Side-chain edits in a nanobody designed against UPF0235 protein TBH_C2607

The target is UPF0235 protein TBH_C2607 from Thiolapillus brandeum.

Target sequence: MSSSWYRTDGEDLLLFIRVQPRSSKDGFAEVMENVRKLRIKAAPVDGKANNHLIRYLSKRLGIPKSRIQVETGHTSRNKRIRLKGLHKLPDDLD

Starting nanobody, numbered sequentially along the chain: QVQLQESGGGLVQPGGSLRLSCAASGTIISLSIMGWYRQAPGKERELVASINFDGSIKYAESVEGRFTISRDNVKNTLYLQMNSLKPEDTAMYYCRDIFLESWGQGTQVTVSS

This is the structural model for those sequences.
Amino acid sequence: MSSSWYRTDGEDLLLFIRVQPRSSKDGFAEVMENVRKLRIKAAPVDGKANNHLIRYLSKRLGIPKSRIQVETGHTSRNKRIRLKGLHKLPDDLD
Amino acid sequence: QVQLQESGGGLVQPGGSLRLSCAASGTIISLSIMGWYRQAPGKERELVASINFDGSIKYAESVEGRFTISRDNVKNTLYLQMNSLKPEDTAMYYCRDIFLESWGQGTQVTVSS
Repeated sequence: MSSSWYRTDGEDLLLFIRVQPRSSKDGFAEVMENVRKLRIKAAPVDGKANNHLIRYLSKRLGIPKSRIQVETGHTSRNKRIRLKGLHKLPDDLD
Repeated sequence: QVQLQESGGGLVQPGGSLRLSCAASGTIISLSIMGWYRQAPGKERELVASINFDGSIKYAESVEGRFTISRDNVKNTLYLQMNSLKPEDTAMYYCRDIFLESWGQGTQVTVSS
């Protein structure tokens, strides 16, 4: 299954995310040019922002943090994120 | 980290052709947004062509119909076929991973008689 900002890869989903740090709240925002914007409250210190991102996604998607991997973009606002063993996003994210 | 190595630049006469290559490592170009930029002396870098993960392509108006961007996902290599070259195309050409915001070192293209 594919969308403008995510696609399947075997048994996993790949997300193409642009992180907006220092936001007033965490949450998904608009899709722009095949990249989904995601607001996070964390400061833009790479380690803290990535850890916060993973915690948010774990809670939002209901999967353990160990199934969420930042594959590329560890120090970039644009990140490719692998969701291991997830076949579909919640309907409100489609 | 992302490494982008351009090649294929050189000196060519007006009306000639060149094919630029960009060998990539540390990124999977089919899972990124890839592009070619150019910078002429005294000017800012400008987008020449880009290809998105879904294969959709954009061209600068000044090169449309003459240049063709493509990729070989097996070799992880981005290409720019440049036909009907004009003196105005003279520039340093850069490969870029637009999604990861990484640049290559550039390859010079000079169109002169």

Every statement about binding here, like every structure described, comes from computation rather than experiment.

Round 1. When introduced together into the starting binder, D54L and F99I are predicted to impair binding severely. The binder's D54, in CDR2, has no stable target contact, whereas F99, in CDR3, lies against target F16, V35, N78, K79 and R80 and forms a backbone hydrogen bond to N78. The variant cannot be placed reliably on the target. Losing the ring is a plausible cause, but the two edits are not separated. The starting design remains the baseline, the best design so far.

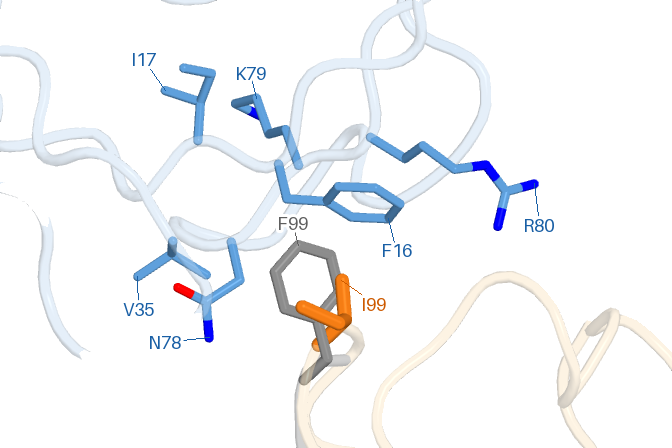
Binder edit F99I, with the old side chain in gray, the new one in orange, and target residues including F16, V35, N78 and R80 in blue. Throughout, dashed lines are the polar contacts of just the one model drawn; the text goes by what most predictions agree on, which may be fewer bonds.

Round 2. F53Y, placed in the baseline, seems inconsequential for predicted binding. In CDR2, the binder's F53 rests against target R7, F16 and N34. Tyrosine keeps these contacts and adds hydrogen bonds to the target backbone at S4 and N34. The contacts do not explain why the added bonds bring no gain, and the edit is not kept.

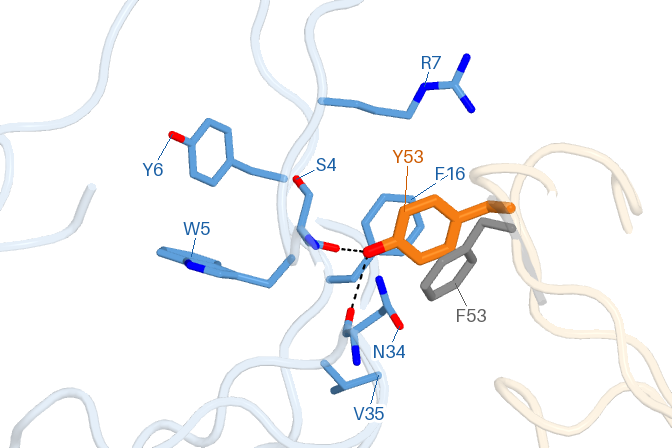
Binder edit F53Y beside target S4, R7, F16 and N34.

Round 3. Against the baseline, E101T is expected to lose on binding. The binder's E101, in CDR3, forms a salt bridge with target R18, and the variant yields no dependable model of the complex. Threonine is shorter and uncharged, so the loss probably reflects the missing charge pair. E101 stays.

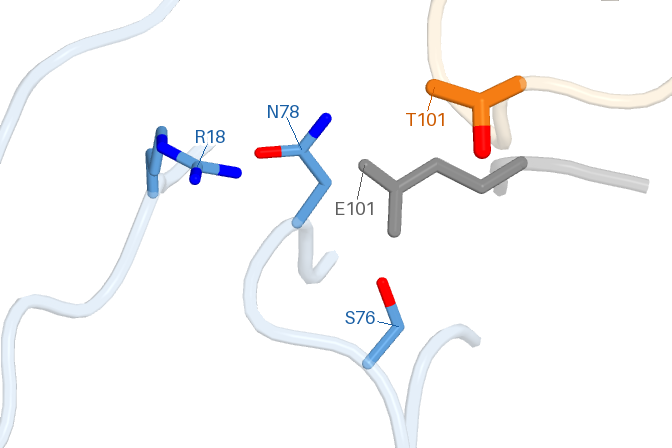
Binder edit E101T with target R18, S76 and N78.

Round 4. As for L31I, the edited binder is predicted to hold the target more loosely. Its L31, in CDR1, leans on target R80, whose long side chain offers nonpolar surface as well as charge. Isoleucine has the same size as leucine but branches closer to the backbone. Shape may therefore matter here, although no trustworthy pose is available to show it. The baseline is unchanged.

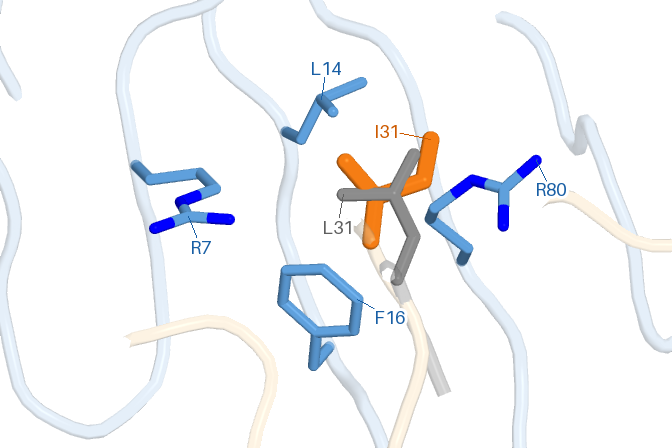
Binder edit L31I near target R7, L14, F16 and R80.

Round 5. L31F counts as a predicted loss for binding. It replaces the same leucine against target R80 with a larger, rigid ring, and the binder's position again becomes uncertain. Hydrophobicity alone appears insufficient at this site, and leucine is retained.

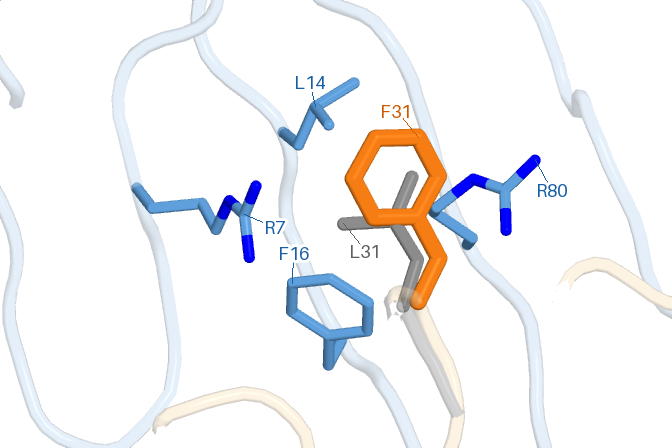
Binder edit L31F near target R7, L14, F16 and R80.

Round 6. When introduced into the baseline, I33R greatly impairs computed binding. The binder's I33, in CDR1, only grazes target E33 and V35. Arginine might in principle pair with that glutamate, but no reliable complex emerges. The slight original contacts do not account for so large a loss; a long, charged side chain may simply be hard to accommodate. The edit is dropped.

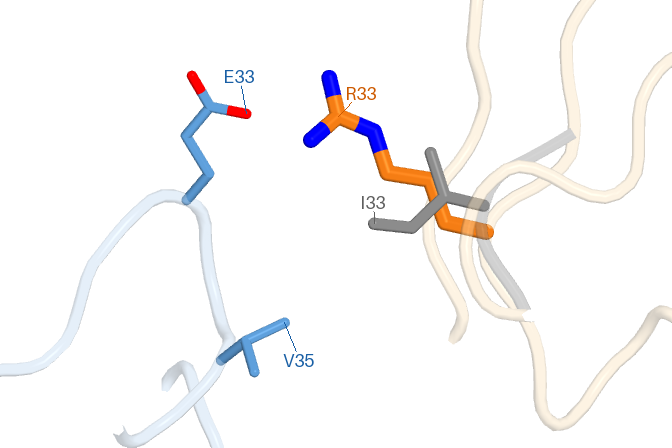
Binder edit I33R with target E33 and V35.

Round 7. Together, I98L and F99W seem strongly unfavorable to predicted binding. In CDR3, the binder's I98 merely brushes target N78, while F99 covers the patch around target F16, V35 and R80. Tryptophan remains aromatic but may be too bulky there. With two edits and no settled pose, the loss cannot be assigned to either, and neither is kept.

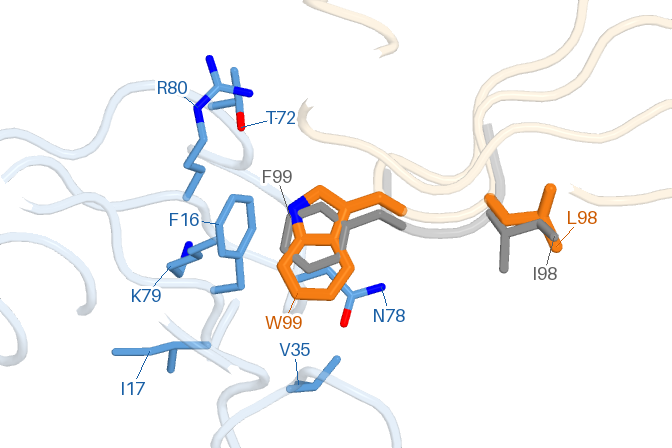
Binder edits I98L and F99W among target F16, V35, N78, K79 and R80.

Round 8. Against the baseline, I28D with N52E is expected to lose on binding. The binder's I28, in CDR1, makes no lasting target contact, while N52, in CDR2, touches target N34 and hydrogen-bonds to it. The variant has no well-defined placement. A glutamate near target E33 could be repelled, but an effect of I28D on its own loop cannot be excluded. Both edits are discarded.

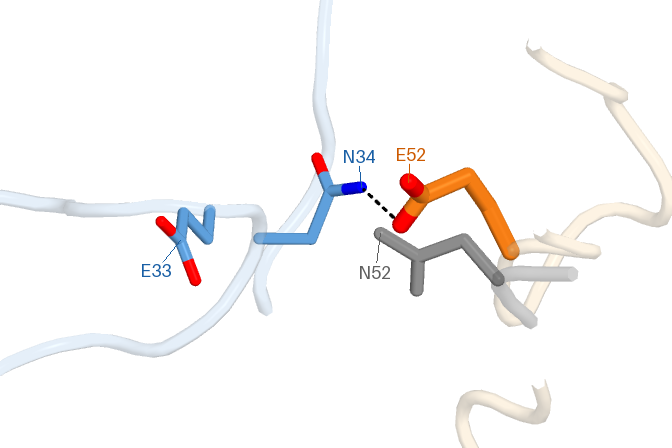
Binder edit N52E beside target E33 and N34.

Round 9. With N52S, the binder is predicted to hold the target far more tightly. Serine preserves the hydrogen bond to target N34 without the packing that asparagine made there, and the binder's D54 gains its own hydrogen bond to N34. The smaller polar side chain may let CDR2 settle more comfortably against this target loop. N52S is carried forward into the baseline.

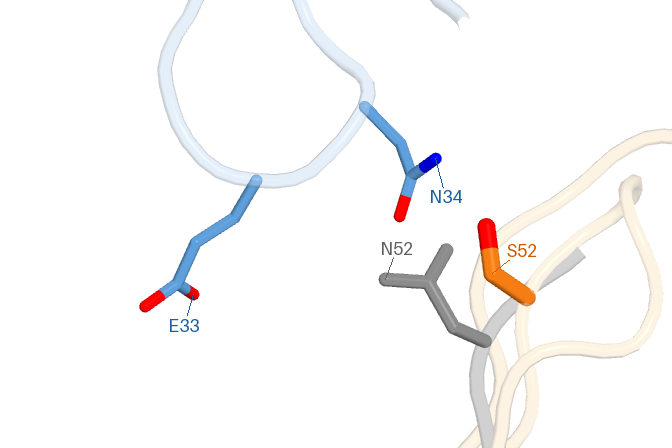
Binder edit N52S beside target E33 and N34.

Round 10. F99V amounts to a large predicted loss for binding. Valine is hydrophobic but probably too short to span target F16, V35, N78, K79 and R80 as the binder's phenylalanine does, and no convincing pose results. Because this edit is made alone, it shows directly that position 99 is sensitive. F99 is retained.

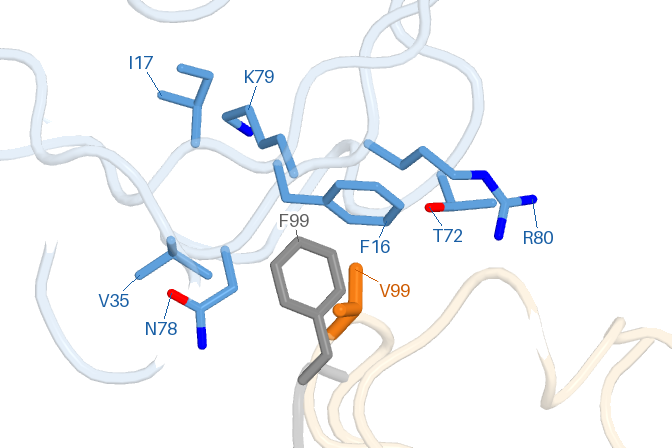
Binder edit F99V among target F16, V35, N78, K79 and R80.

Round 11. When introduced into the baseline, S52L is predicted to impair binding severely. The binder's serine hydrogen-bonds to target N34, whereas leucine only presses against it. Exchanging a small polar partner for nonpolar bulk appears to suit this amide poorly, so S52 stays.

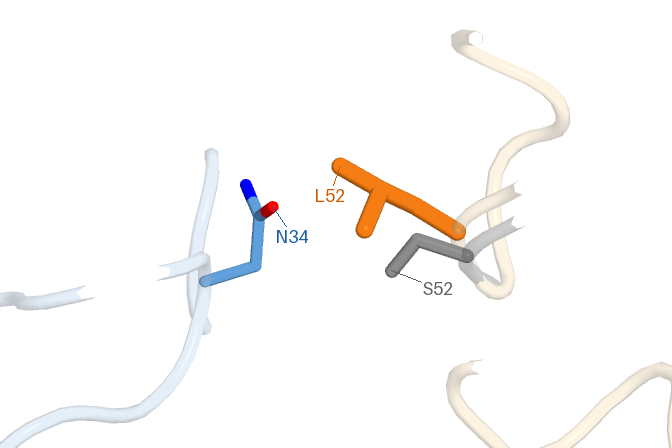
Binder edit S52L next to target N34.

Round 12. S52L combined with L100E seems unfavorable to predicted binding. The binder's L52 again gives up the hydrogen bond, now lying against target E33 and N34, and L31 loses a backbone hydrogen bond to target R80. In CDR3, L100 only skims target T72, G73 and N78, whereas E100 hydrogen-bonds to T72. The loss is milder than with S52L alone, which suggests that L100E partly compensates. The pair is not carried forward.

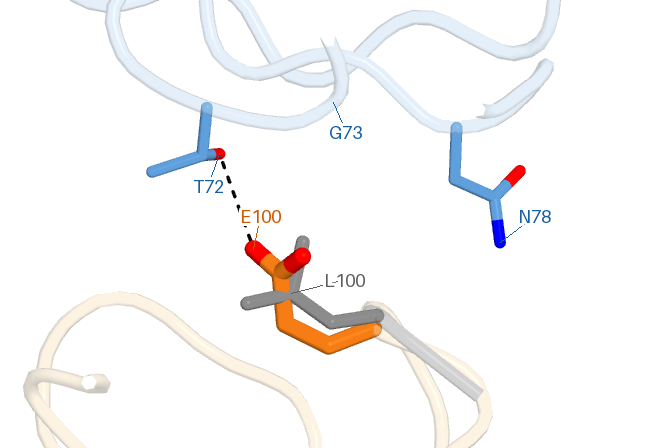
Binder edit L100E with target T72, G73 and N78.

Round 13. Against the baseline, L31A is expected to lose heavily on binding. In this baseline the binder's L31 contacts target R7, L14 and R80, with a backbone hydrogen bond to R80. Alanine keeps the R80 interactions but no longer reaches R7 or L14. Elsewhere, binder S30 gains a backbone hydrogen bond to target R7, while binder E101 loses its salt bridge with target R18. Leucine's reach may thus help seat the wider interface, and it is retained.

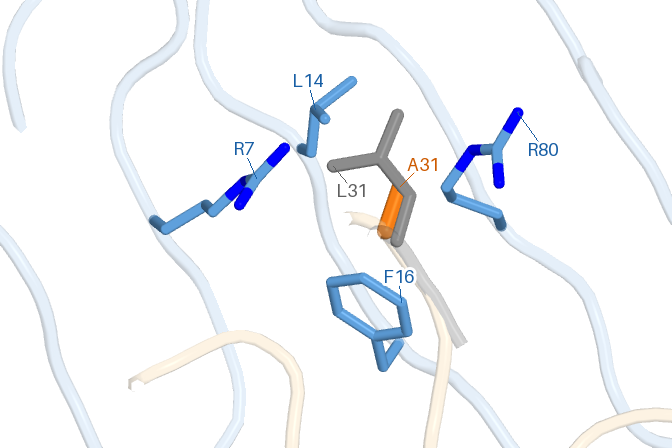
Binder edit L31A near target R7, L14, F16 and R80.

Round 14. With F53Y, now made alongside S52, the binder is predicted to hold the target more tightly. The ring still lies against target R7, F16 and N34, though no longer W5, and hydrogen bonds again form to the target backbone at S4 and N34. This time Y53 also makes a backbone hydrogen bond to target R7, and binder D54 gains a hydrogen bond to target S4. The same edit is neutral in round 2, so S52 may position the loop to profit from the hydroxyl. F53Y joins the baseline.

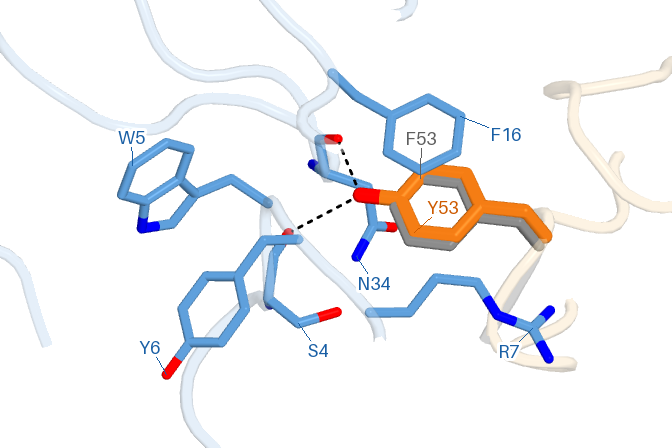
Binder edit F53Y beside target S4, W5, R7, F16 and N34.

Round 15. F99L counts as a large predicted loss for binding. Leucine keeps contact with target F16 and N78, including the backbone hydrogen bond, but gives up V35, K79 and R80. In CDR2, Y53 also stops packing against target R7, and D54 loses its bond to target S4. As with valine, an aliphatic side chain seems unable to replace the broad face of the ring. The edit is rejected.

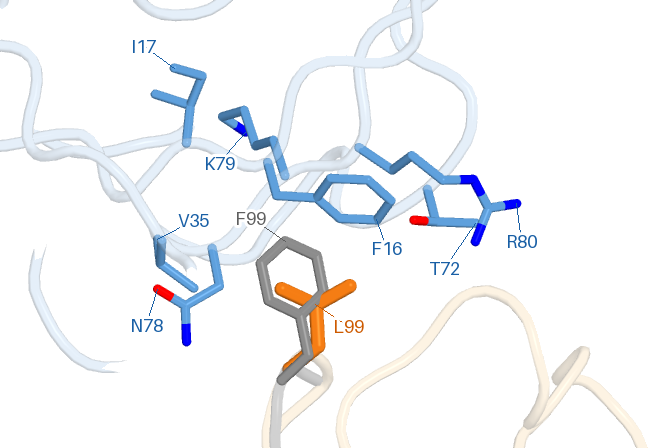
Binder edit F99L among target F16, V35, N78, K79 and R80.

Round 16. When introduced together into the baseline, D54L and L100E improve computed binding. Binder position 54 trades hydrogen bonds with target S4 and N34 for packing against S4, while E100 replaces leucine's marginal contacts with a hydrogen bond to target T72. The binder's Y53 shifts a hydrogen bond from the backbone of target S4 to that of W5 and gains contact with Y6, and S52 loses its bond to target N34. Round 12 hints that L100E helps, but neither edit is tested alone, so the gain belongs to the pair. Both enter the baseline.

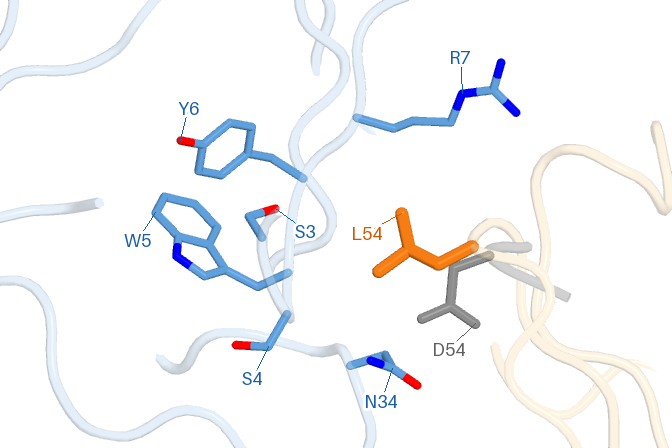
Binder edit D54L with target S4, W5, Y6 and N34.

Round 17. S52D, placed in the baseline, seems strongly unfavorable to predicted binding. The binder's S52 now makes only glancing contact with target N34, yet the aspartate variant has no reliable pose, so a lost serine contact hardly explains the result. Taken with asparagine, glutamate and leucine, it suggests that the position tolerates little added bulk, and perhaps no negative charge near target E33. S52 is kept.

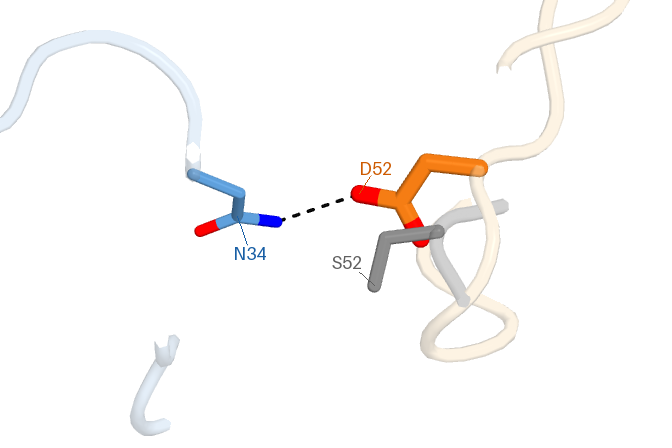
Binder edit S52D next to target N34.

Round 18. Against the baseline, L31N is expected to lose on binding. Asparagine retains the packing and backbone hydrogen bond with target R80 but, like alanine, loses R7 and L14. A new salt bridge between binder E100 and target R80 does not make up the difference. A polar amide is probably a poor substitute for leucine on this surface, and the baseline stands.

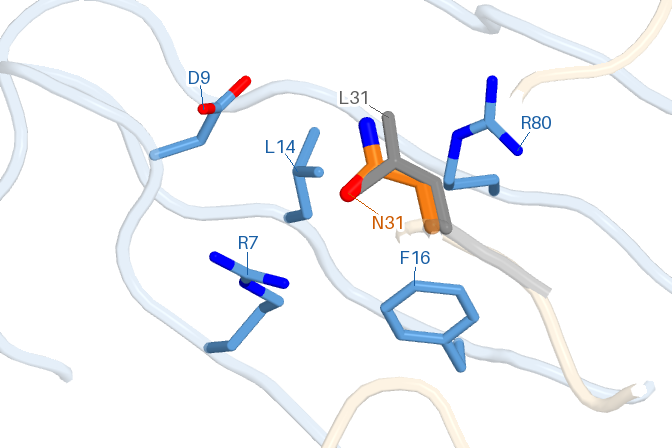
Binder edit L31N near target R7, D9, L14, F16 and R80.

The best design overall is that of round 16, which carries N52S, F53Y, D54L and L100E. It is predicted to bind far better than the starting nanobody, and its interface is modelled with confidence.

Final sequence: QVQLQESGGGLVQPGGSLRLSCAASGTIISLSIMGWYRQAPGKERELVASISYLGSIKYAESVEGRFTISRDNVKNTLYLQMNSLKPEDTAMYYCRDIFEESWGQGTQVTVSS

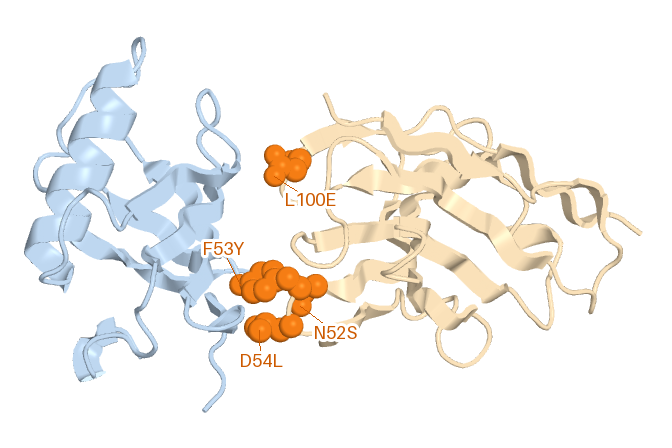
The whole final complex, with the target in pale blue, the binder in pale orange, and side chains that differ from the start as orange spheres.

The predictions favor a binder whose interface rests on L31, Y53 and F99. Position 99 prefers phenylalanine, which spans target F16, V35 and N78 to R80. Position 31 prefers leucine, with the length and branching to reach target R7, L14 and R80. At position 53, tyrosine combines packing against target W5 to R7, F16 and N34 with hydrogen bonds to the target backbone, although its advantage appears only once the small, uncharged serine occupies position 52. Around these anchors, the models favor E101 paired with target R18 and, as a combination, L54 against target S4 with E100 bonded to target T72.

The predictions argue against smaller aliphatic residues at binder position 99; shorter, polar, aromatic or differently branched residues at 31; bulk or negative charge at 52; arginine at 33; and replacing the glutamate at 101 with threonine. Tryptophan at 99 is also suspect, though it is tested only alongside another edit.